# Side-chain choices in a minibinder against a barstar domain protein

The target was a barstar (barnase inhibitor) domain-containing protein from Actinomycetes.

Target sequence: MPWLQSGPLFRVHASAREQLDAFLNRHGYRRLDLDGHAMTSRSAAHLELARAFGFPDYYGENWDAFDESFEDVIEQHASGLVAVVWNHMNVSAGLAPATTVEVGCALLDKRATPLDVFAVGDGDDFDRP

Starting binder sequence: SPEDEGLSPEERKKKYNREVAEEFIDVLRKWLEGRGEMEKFKKIKKIIEKLSSMEPRILVVVVINLLEIL

The predicted pose of the binder on its target:
Amino acid sequence: MPWLQSGPLFRVHASAREQLDAFLNRHGYRRLDLDGHAMTSRSAAHLELARAFGFPDYYGENWDAFDESFEDVIEQHASGLVAVVWNHMNVSAGLAPATTVEVGCALLDKRATPLDVFAVGDGDDFDRP
Amino acid sequence: SPEDEGLSPEERKKKYNREVAEEFIDVLRKWLEGRGEMEKFKKIKKIIEKLSSMEPRILVVVVINLLEIL
Repeated sequence: MPWLQSGPLFRVHASAREQLDAFLNRHGYRRLDLDGHAMTSRSAAHLELARAFGFPDYYGENWDAFDESFEDVIEQHASGLVAVVWNHMNVSAGLAPATTVEVGCALLDKRATPLDVFAVGDGDDFDRP
Repeated sequence: SPEDEGLSPEERKKKYNREVAEEFIDVLRKWLEGRGEMEKFKKIKKIIEKLSSMEPRILVVVVINLLEIL
């Protein structure tokens, strides 16, 4: 699985999706899905994060609020692995690259908790099976 | 746009790529300054400047991964 070598942000080609799903299931990951199509502005990215992580409706759309709300999610999953599957990441990277960098920073800042990030895309810059 | 007039398609792409790379630098400055990691920022800034002609969708992944290995 070449995409396991592309971390800490793993780049998974869409053709390897079945292999990714099997890997996550085998290792007992709880999965949280992001949709890169919905993450084409800073505000839209925060809303997609809030949806995927289950943040409360009073979530402030800023990175301090993300840190606070994320701690609540991790307390709910403290004994398990969490995988963020960032679907269509090539879309958000192309249309909102600076926002995509911010999201990537925020997610990888949480690697000290058992959170792994798998970016899925259909470009040649994503790793195939 | 008037400032893009007279640029070839390649020159316009290169200008766009450089402008996005500058946005990456601004985002990372704020992020890393807030964490007290300005030495890491200086290293990443130099790498981004060398890669400023790279397509942004590829550079995004490079930059995010550099945060963890530097």

All structures and effects on affinity came from comparing computed models, and none was measured.

## The helices facing the target's Val101

The first variant carried L28Q in helix 1 of the binder, where Leu28 only grazed the target's Val101 and Cys105. The mutation was expected to reduce affinity sharply, so the starting design remained the parent, the best design so far. The variant could not be placed reliably on the target. Leucine may have supported the binder's own hydrophobic packing in a way that a polar side chain could not.

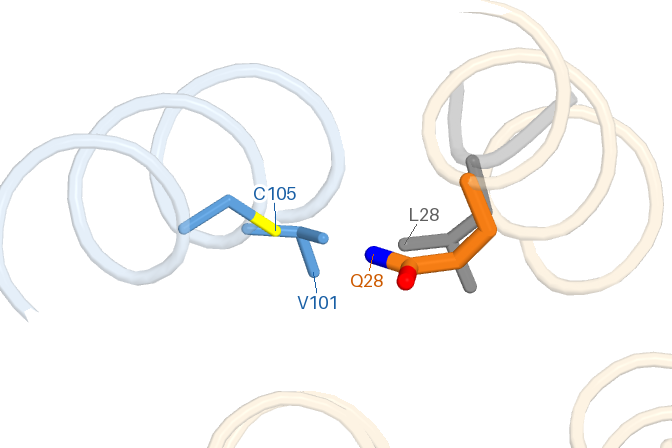
L28Q near the target's Val101 and Cys105, with the old side chain gray, the new one orange and target residues blue. Dashes in these pictures mark polar contacts in a single prediction; a bond that most other predictions lack is treated as absent in the text.

In helix 3, I64F replaced an isoleucine that lay against the target's Leu9, Val101, Gly104 and Leu108. This was expected to enhance affinity greatly, and the variant became the parent. Phe64 left Leu108 but kept the other partners and also reached Met89 and Thr100. Its ring probably filled this largely nonpolar pocket better, outweighing losses elsewhere, including a hydrogen bond from binder Asn65 to the target's Leu9 backbone.

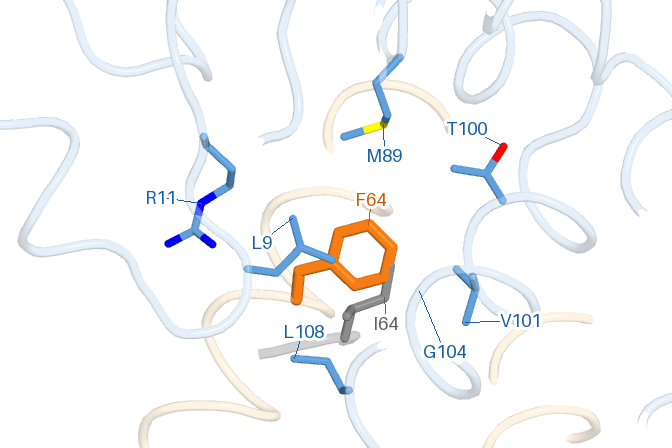
I64F among the target's Leu9, Met89, Thr100, Val101, Gly104 and Leu108.

## The margins of the interface

N65D altered the neighboring binder residue, which now formed a hydrogen bond with the target's Arg11. Predicted affinity was essentially unchanged, and Asn65 was kept. Aspartate made a salt bridge with the same arginine, but the added attraction may have been offset by the cost of drawing a charge out of water.

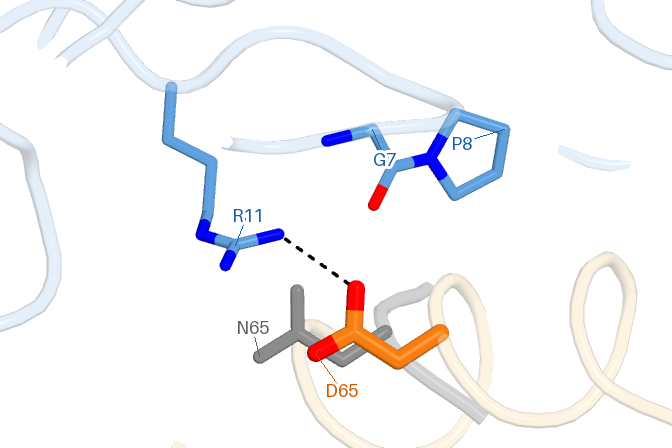
N65D beside the target's Gly7, Pro8 and Arg11.

Y16F removed the hydroxyl from a helix 1 tyrosine that just brushed the target's Pro97. A large reduction in affinity was expected, and the parent stood. Phe16 had no persistent contact with the target, although so faint an original contact did little to explain the size of the effect.

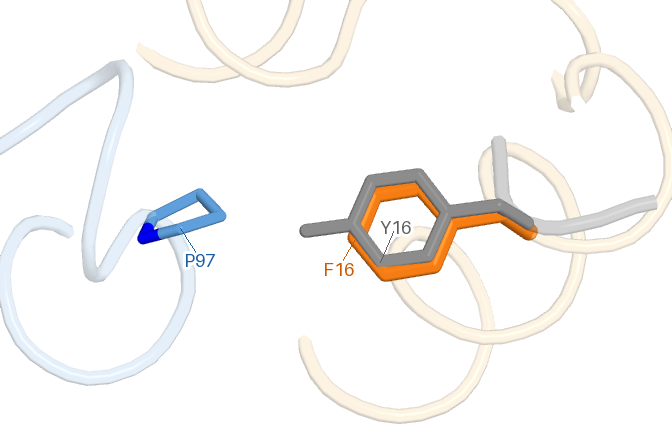
Y16F shown with the target's Pro97.

Farther along helix 1, W31Y replaced a tryptophan that touched the target's Trp63, Cys105, Ala106 and Asp109 and formed a hydrogen bond with the last. The variant was expected to enhance affinity and became the parent, carrying both I64F and W31Y. Tyr31 packed against only Cys105 and Asp109, while binder Val27 gained contact with the target's Val101. The smaller ring perhaps let the helix settle more comfortably.

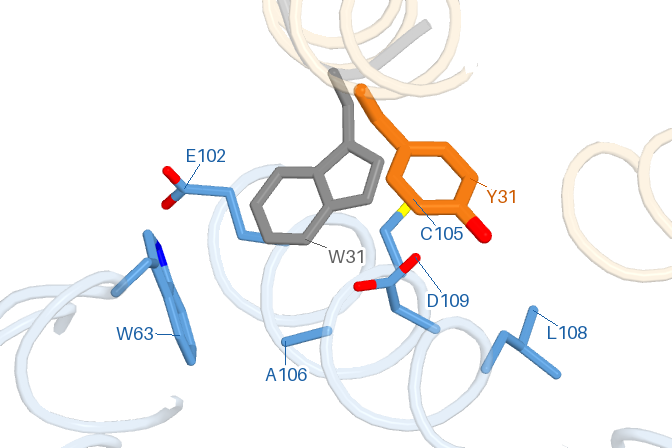
W31Y with the target's Trp63, Cys105, Ala106 and Asp109.

## The hydrophobic center

L28K put a positive charge in place of binder Leu28, which by now rested on the target's Val101. It was expected to reduce affinity severely and was dropped. As with glutamine, no reliable binding arrangement emerged. That a neutral amide and a charged amine fared alike suggested that this position needed a nonpolar side chain.

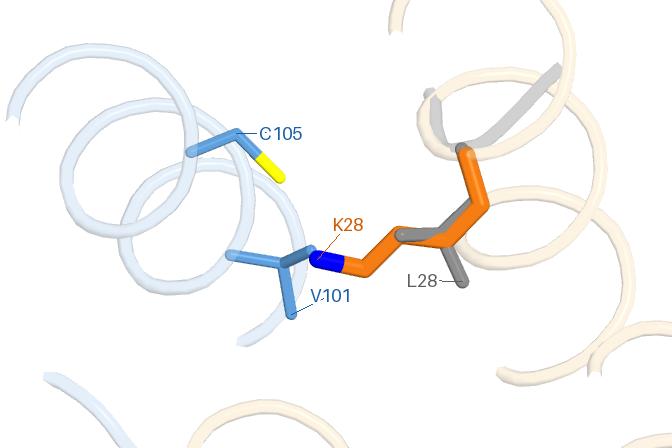
L28K overlaid on the parent's pose, with the target's Val101 and Cys105.

V60A shortened a helix 3 valine that sat against the target's Ala93, Pro97 and Val101. Expected affinity was much reduced, so valine stayed. Ala60 scarcely reached Val101, and binder Leu28 lost its contact with that residue too. A lone methyl group probably left a gap between the nonpolar surfaces.

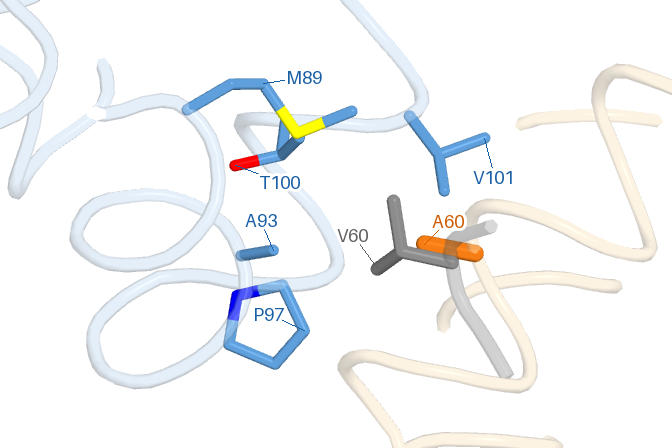
V60A facing the target's Ala93, Pro97, Thr100 and Val101.

## The target's strand

Near the end of helix 3, E68Q neutralized a glutamate that touched the target's Gly7 and Pro8 and formed a salt bridge with Arg11. The mutation was expected to enhance affinity, and it joined I64F and W31Y in the parent. Gln68 formed a hydrogen bond with the target's Leu9 backbone and packed against Leu9 and Leu108, while binder Leu67 also reached Leu108. An amide can donate as well as accept hydrogen bonds and is easier to bury than a carboxylate, which may have repaid the lost salt bridge.

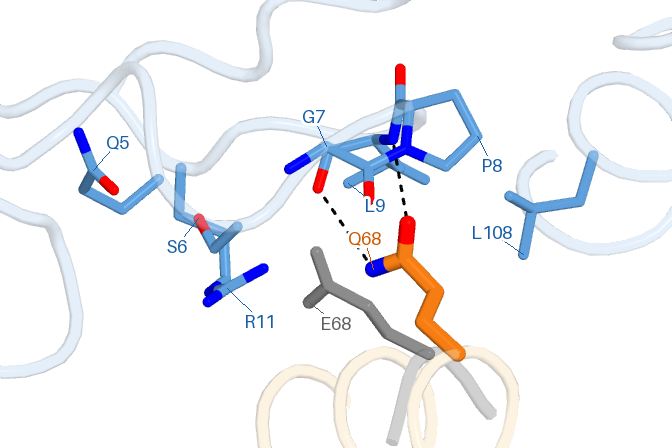
E68Q beside the target's Gly7, Pro8, Leu9, Arg11 and Leu108.

## The binding face of helix 3

V60H introduced an imidazole ring where binder Val60 met the target's Ala93, Pro97, Thr100 and Val101. The expected result was a steep reduction in affinity, and the parent was retained. The binder took up a different pose, in which His60 had no stable target contact. Taken with alanine, this suggested a site closely fitted to a nonpolar side chain of about valine's size.

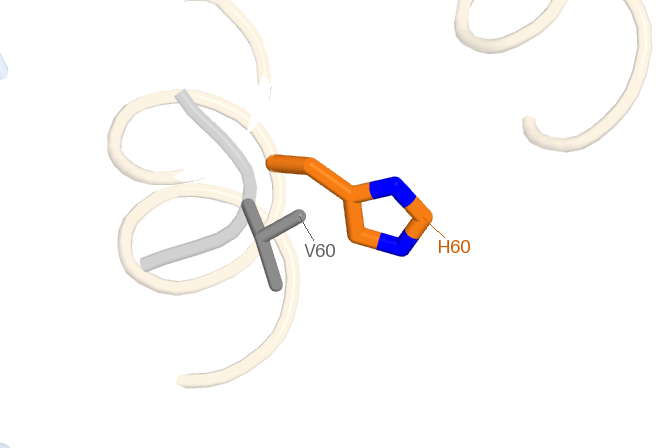
V60H, with the parent binder overlaid on the variant's pose.

F64Y added a hydroxyl to the binder ring lodged among the target's Leu9, Met89, Thr100, Val101 and Gly104. This was expected to reduce affinity and was not kept. Tyr64 gained a hydrogen bond to the Thr100 backbone but lost contact with Val101. The new bond apparently did not make up for placing a polar group in the pocket.

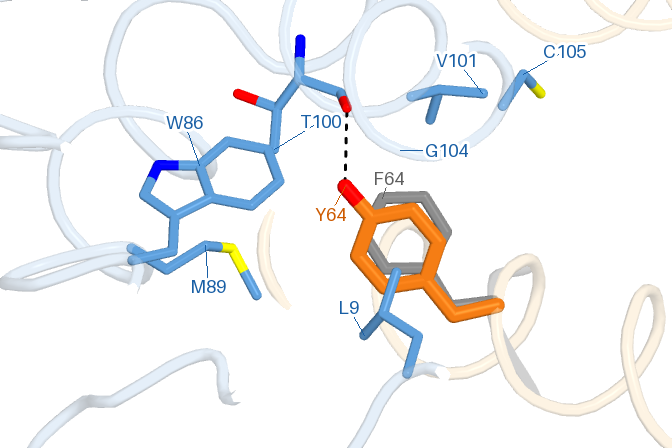
F64Y among the target's Leu9, Met89, Thr100, Val101 and Gly104.

Early in helix 3, P56G replaced a proline that leaned on the target's Pro97. The change was expected to reduce affinity strongly, and proline remained. Gly56 made only glancing contact with the target's Ala93 and Pro97. Losing the ring probably cost both packing surface and backbone rigidity.

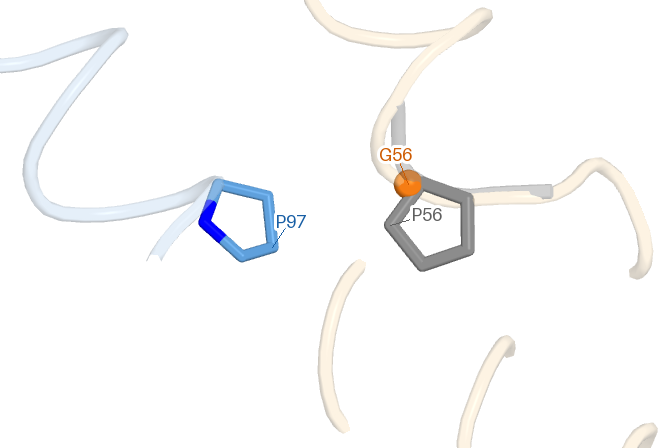
P56G opposite the target's Pro97.

## Helix 1 along the target's Ala98

V27N placed an amide where binder Val27 contacted the target's Val101 and Glu102. With affinity expected to be greatly reduced, the variant was set aside. Asn27 still touched Glu102 and formed a hydrogen bond with the target's Ala98 backbone, but it left Val101. The likely cost lay in burying a polar side chain, and asparagine is also a poor helix former.

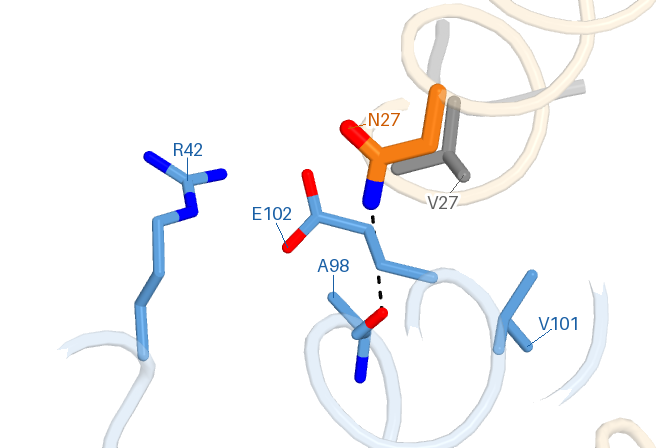
V27N with the target's Arg42, Ala98, Val101 and Glu102.

F24L exchanged an aromatic binder side chain, packed against the target's Pro97, Ala98 and Val101, for an aliphatic one. Little change in affinity was expected, and the parent kept Phe24. Leu24 reached the same partners, with some adjustment of contacts along helix 3. Covering this patch seemed to matter more than having a ring.

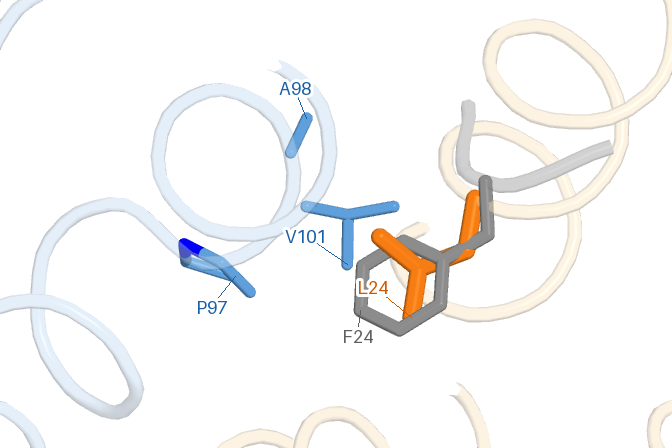
F24L against the target's Pro97, Ala98 and Val101.

Next to it, E23Y replaced a binder glutamate that rested on the target's Ala98. The mutation was expected to reduce affinity substantially and was discarded. Tyr23 still touched Ala98, while binder Leu28 lost contact with the target's Val101. The bulky ring may have nudged helix 1, but the contacts alone did not account for so large an effect.

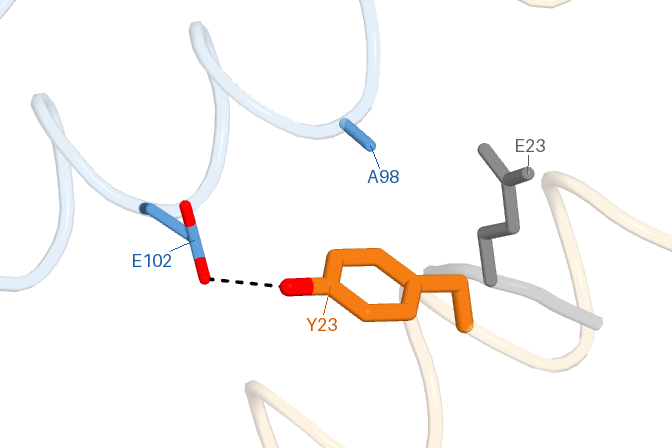
E23Y near the target's Ala98 and Glu102.

V27L lengthened the binder side chain lying on the target's Val101 and Glu102. Affinity was expected to stay about the same, so Val27 was retained. Leu27 packed against the target's Ala98 and Glu102, and neither it nor binder Leu28 now touched Val101. Since leucine gave up that contact without evident cost, asparagine had probably suffered from its own chemistry.

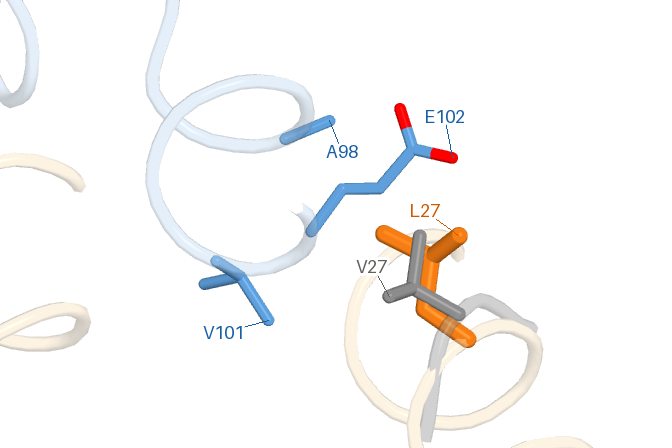
V27L beside the target's Ala98, Val101 and Glu102.

## The pocket by Gly104 and the polar rim

F64T put a small, polar residue in place of the binder ring that spanned the target's Leu9, Met89, Thr100, Val101 and Gly104. A major reduction in affinity was predicted, and Phe64 stayed. Thr64 only skimmed the target's Leu108, presumably leaving the pocket empty. This agreed with the advantage of phenylalanine over the smaller isoleucine.

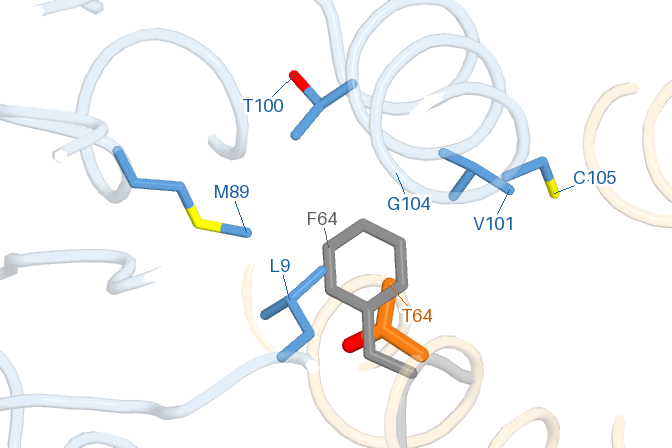
F64T with the target's Leu9, Met89, Thr100, Val101 and Gly104.

E23P introduced proline into helix 1, at the glutamate touching the target's Ala98. It was expected to reduce affinity and was not carried forward. Pro23 hardly met Ala98. Binder Val20 and Phe24 lost contact with the target's Pro97 and Ala98, respectively, while binder Val27, Tyr31 and Arg35 gained contacts. Proline lacks a backbone amide hydrogen and may have distorted the helix.

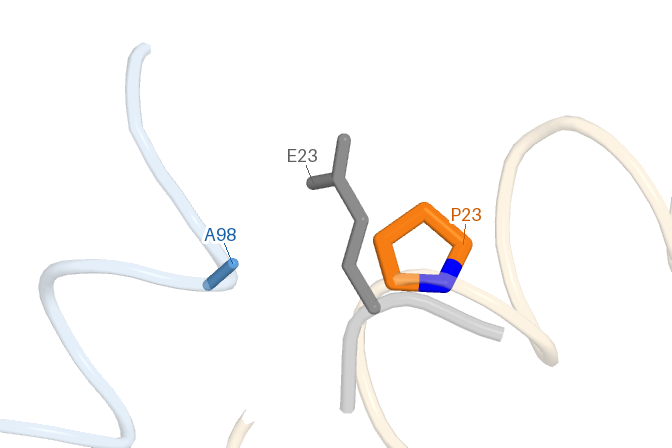
E23P shown with the target's Ala98.

In helix 3, R57Q replaced an arginine that lay along the target's Asn90, Ala93 and Gly94 and formed a salt bridge with Asp125. Expected affinity held roughly level, and Arg57 remained. Gln57 kept only the Ala93 contact. The salt bridge therefore seemed to contribute little, as is common for ion pairs exposed to water.

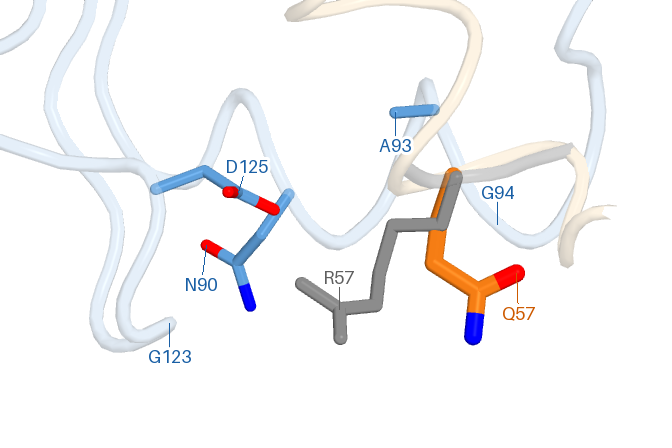
R57Q near the target's Asn90, Ala93, Gly94 and Asp125.

E23K reversed the charge of the binder residue resting on the target's Ala98. No appreciable change in affinity was expected, and the parent stood. Lys23 made only a light contact with Ala98. Compared with tyrosine and proline, this suggested that a flexible, helix-compatible polar side chain mattered more here than the sign of its charge.

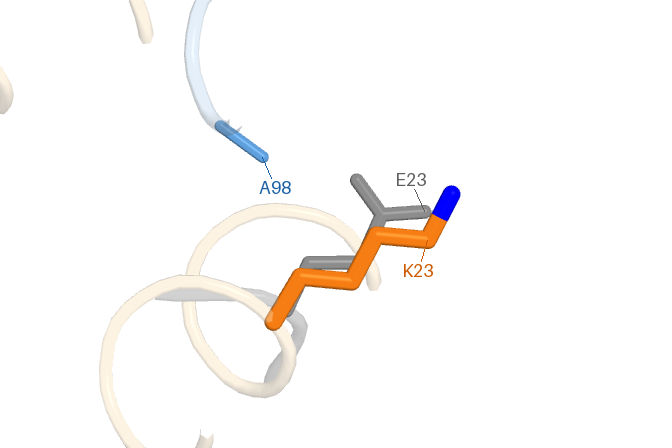
E23K beside the target's Ala98.

## The whole interface

The best design carried W31Y, I64F and E68Q. Together they were expected to enhance affinity greatly over the starting binder, and the interface was modelled with confidence.

Final binder sequence: SPEDEGLSPEERKKKYNREVAEEFIDVLRKYLEGRGEMEKFKKIKKIIEKLSSMEPRILVVVVFNLLQIL

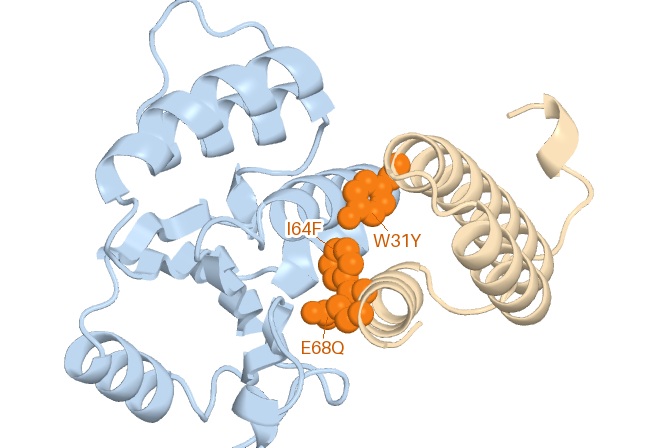
The final complex, with the target pale blue, the binder pale orange and side chains that differ from the start as orange spheres.

The predictions favored a binder that laid closely fitted nonpolar side chains from helices 1 and 3 around the target's Pro97 and Val101. On helix 3, position 64 did best with phenylalanine, large enough to span the pocket and free of a polar tip. Position 60 preferred a compact valine, position 56 a rigid proline, and position 68 a neutral amide able to reach the target's Leu9 backbone.

On helix 1, the models favored leucine at 28, tyrosine over tryptophan at 31 and, for unclear reasons, tyrosine over phenylalanine at 16. The hydrophobic positions 24 and 27 both accepted leucine. Charge was negotiable at binder positions 23, 57 and 65.

The changes predicted to be worth avoiding were polar residues at binder positions 27, 28, 60 and 64, smaller ones at 56, 60 and 64, and tyrosine or proline at 23. At 27 and 64, even a new hydrogen bond did not make up for the loss of nonpolar character.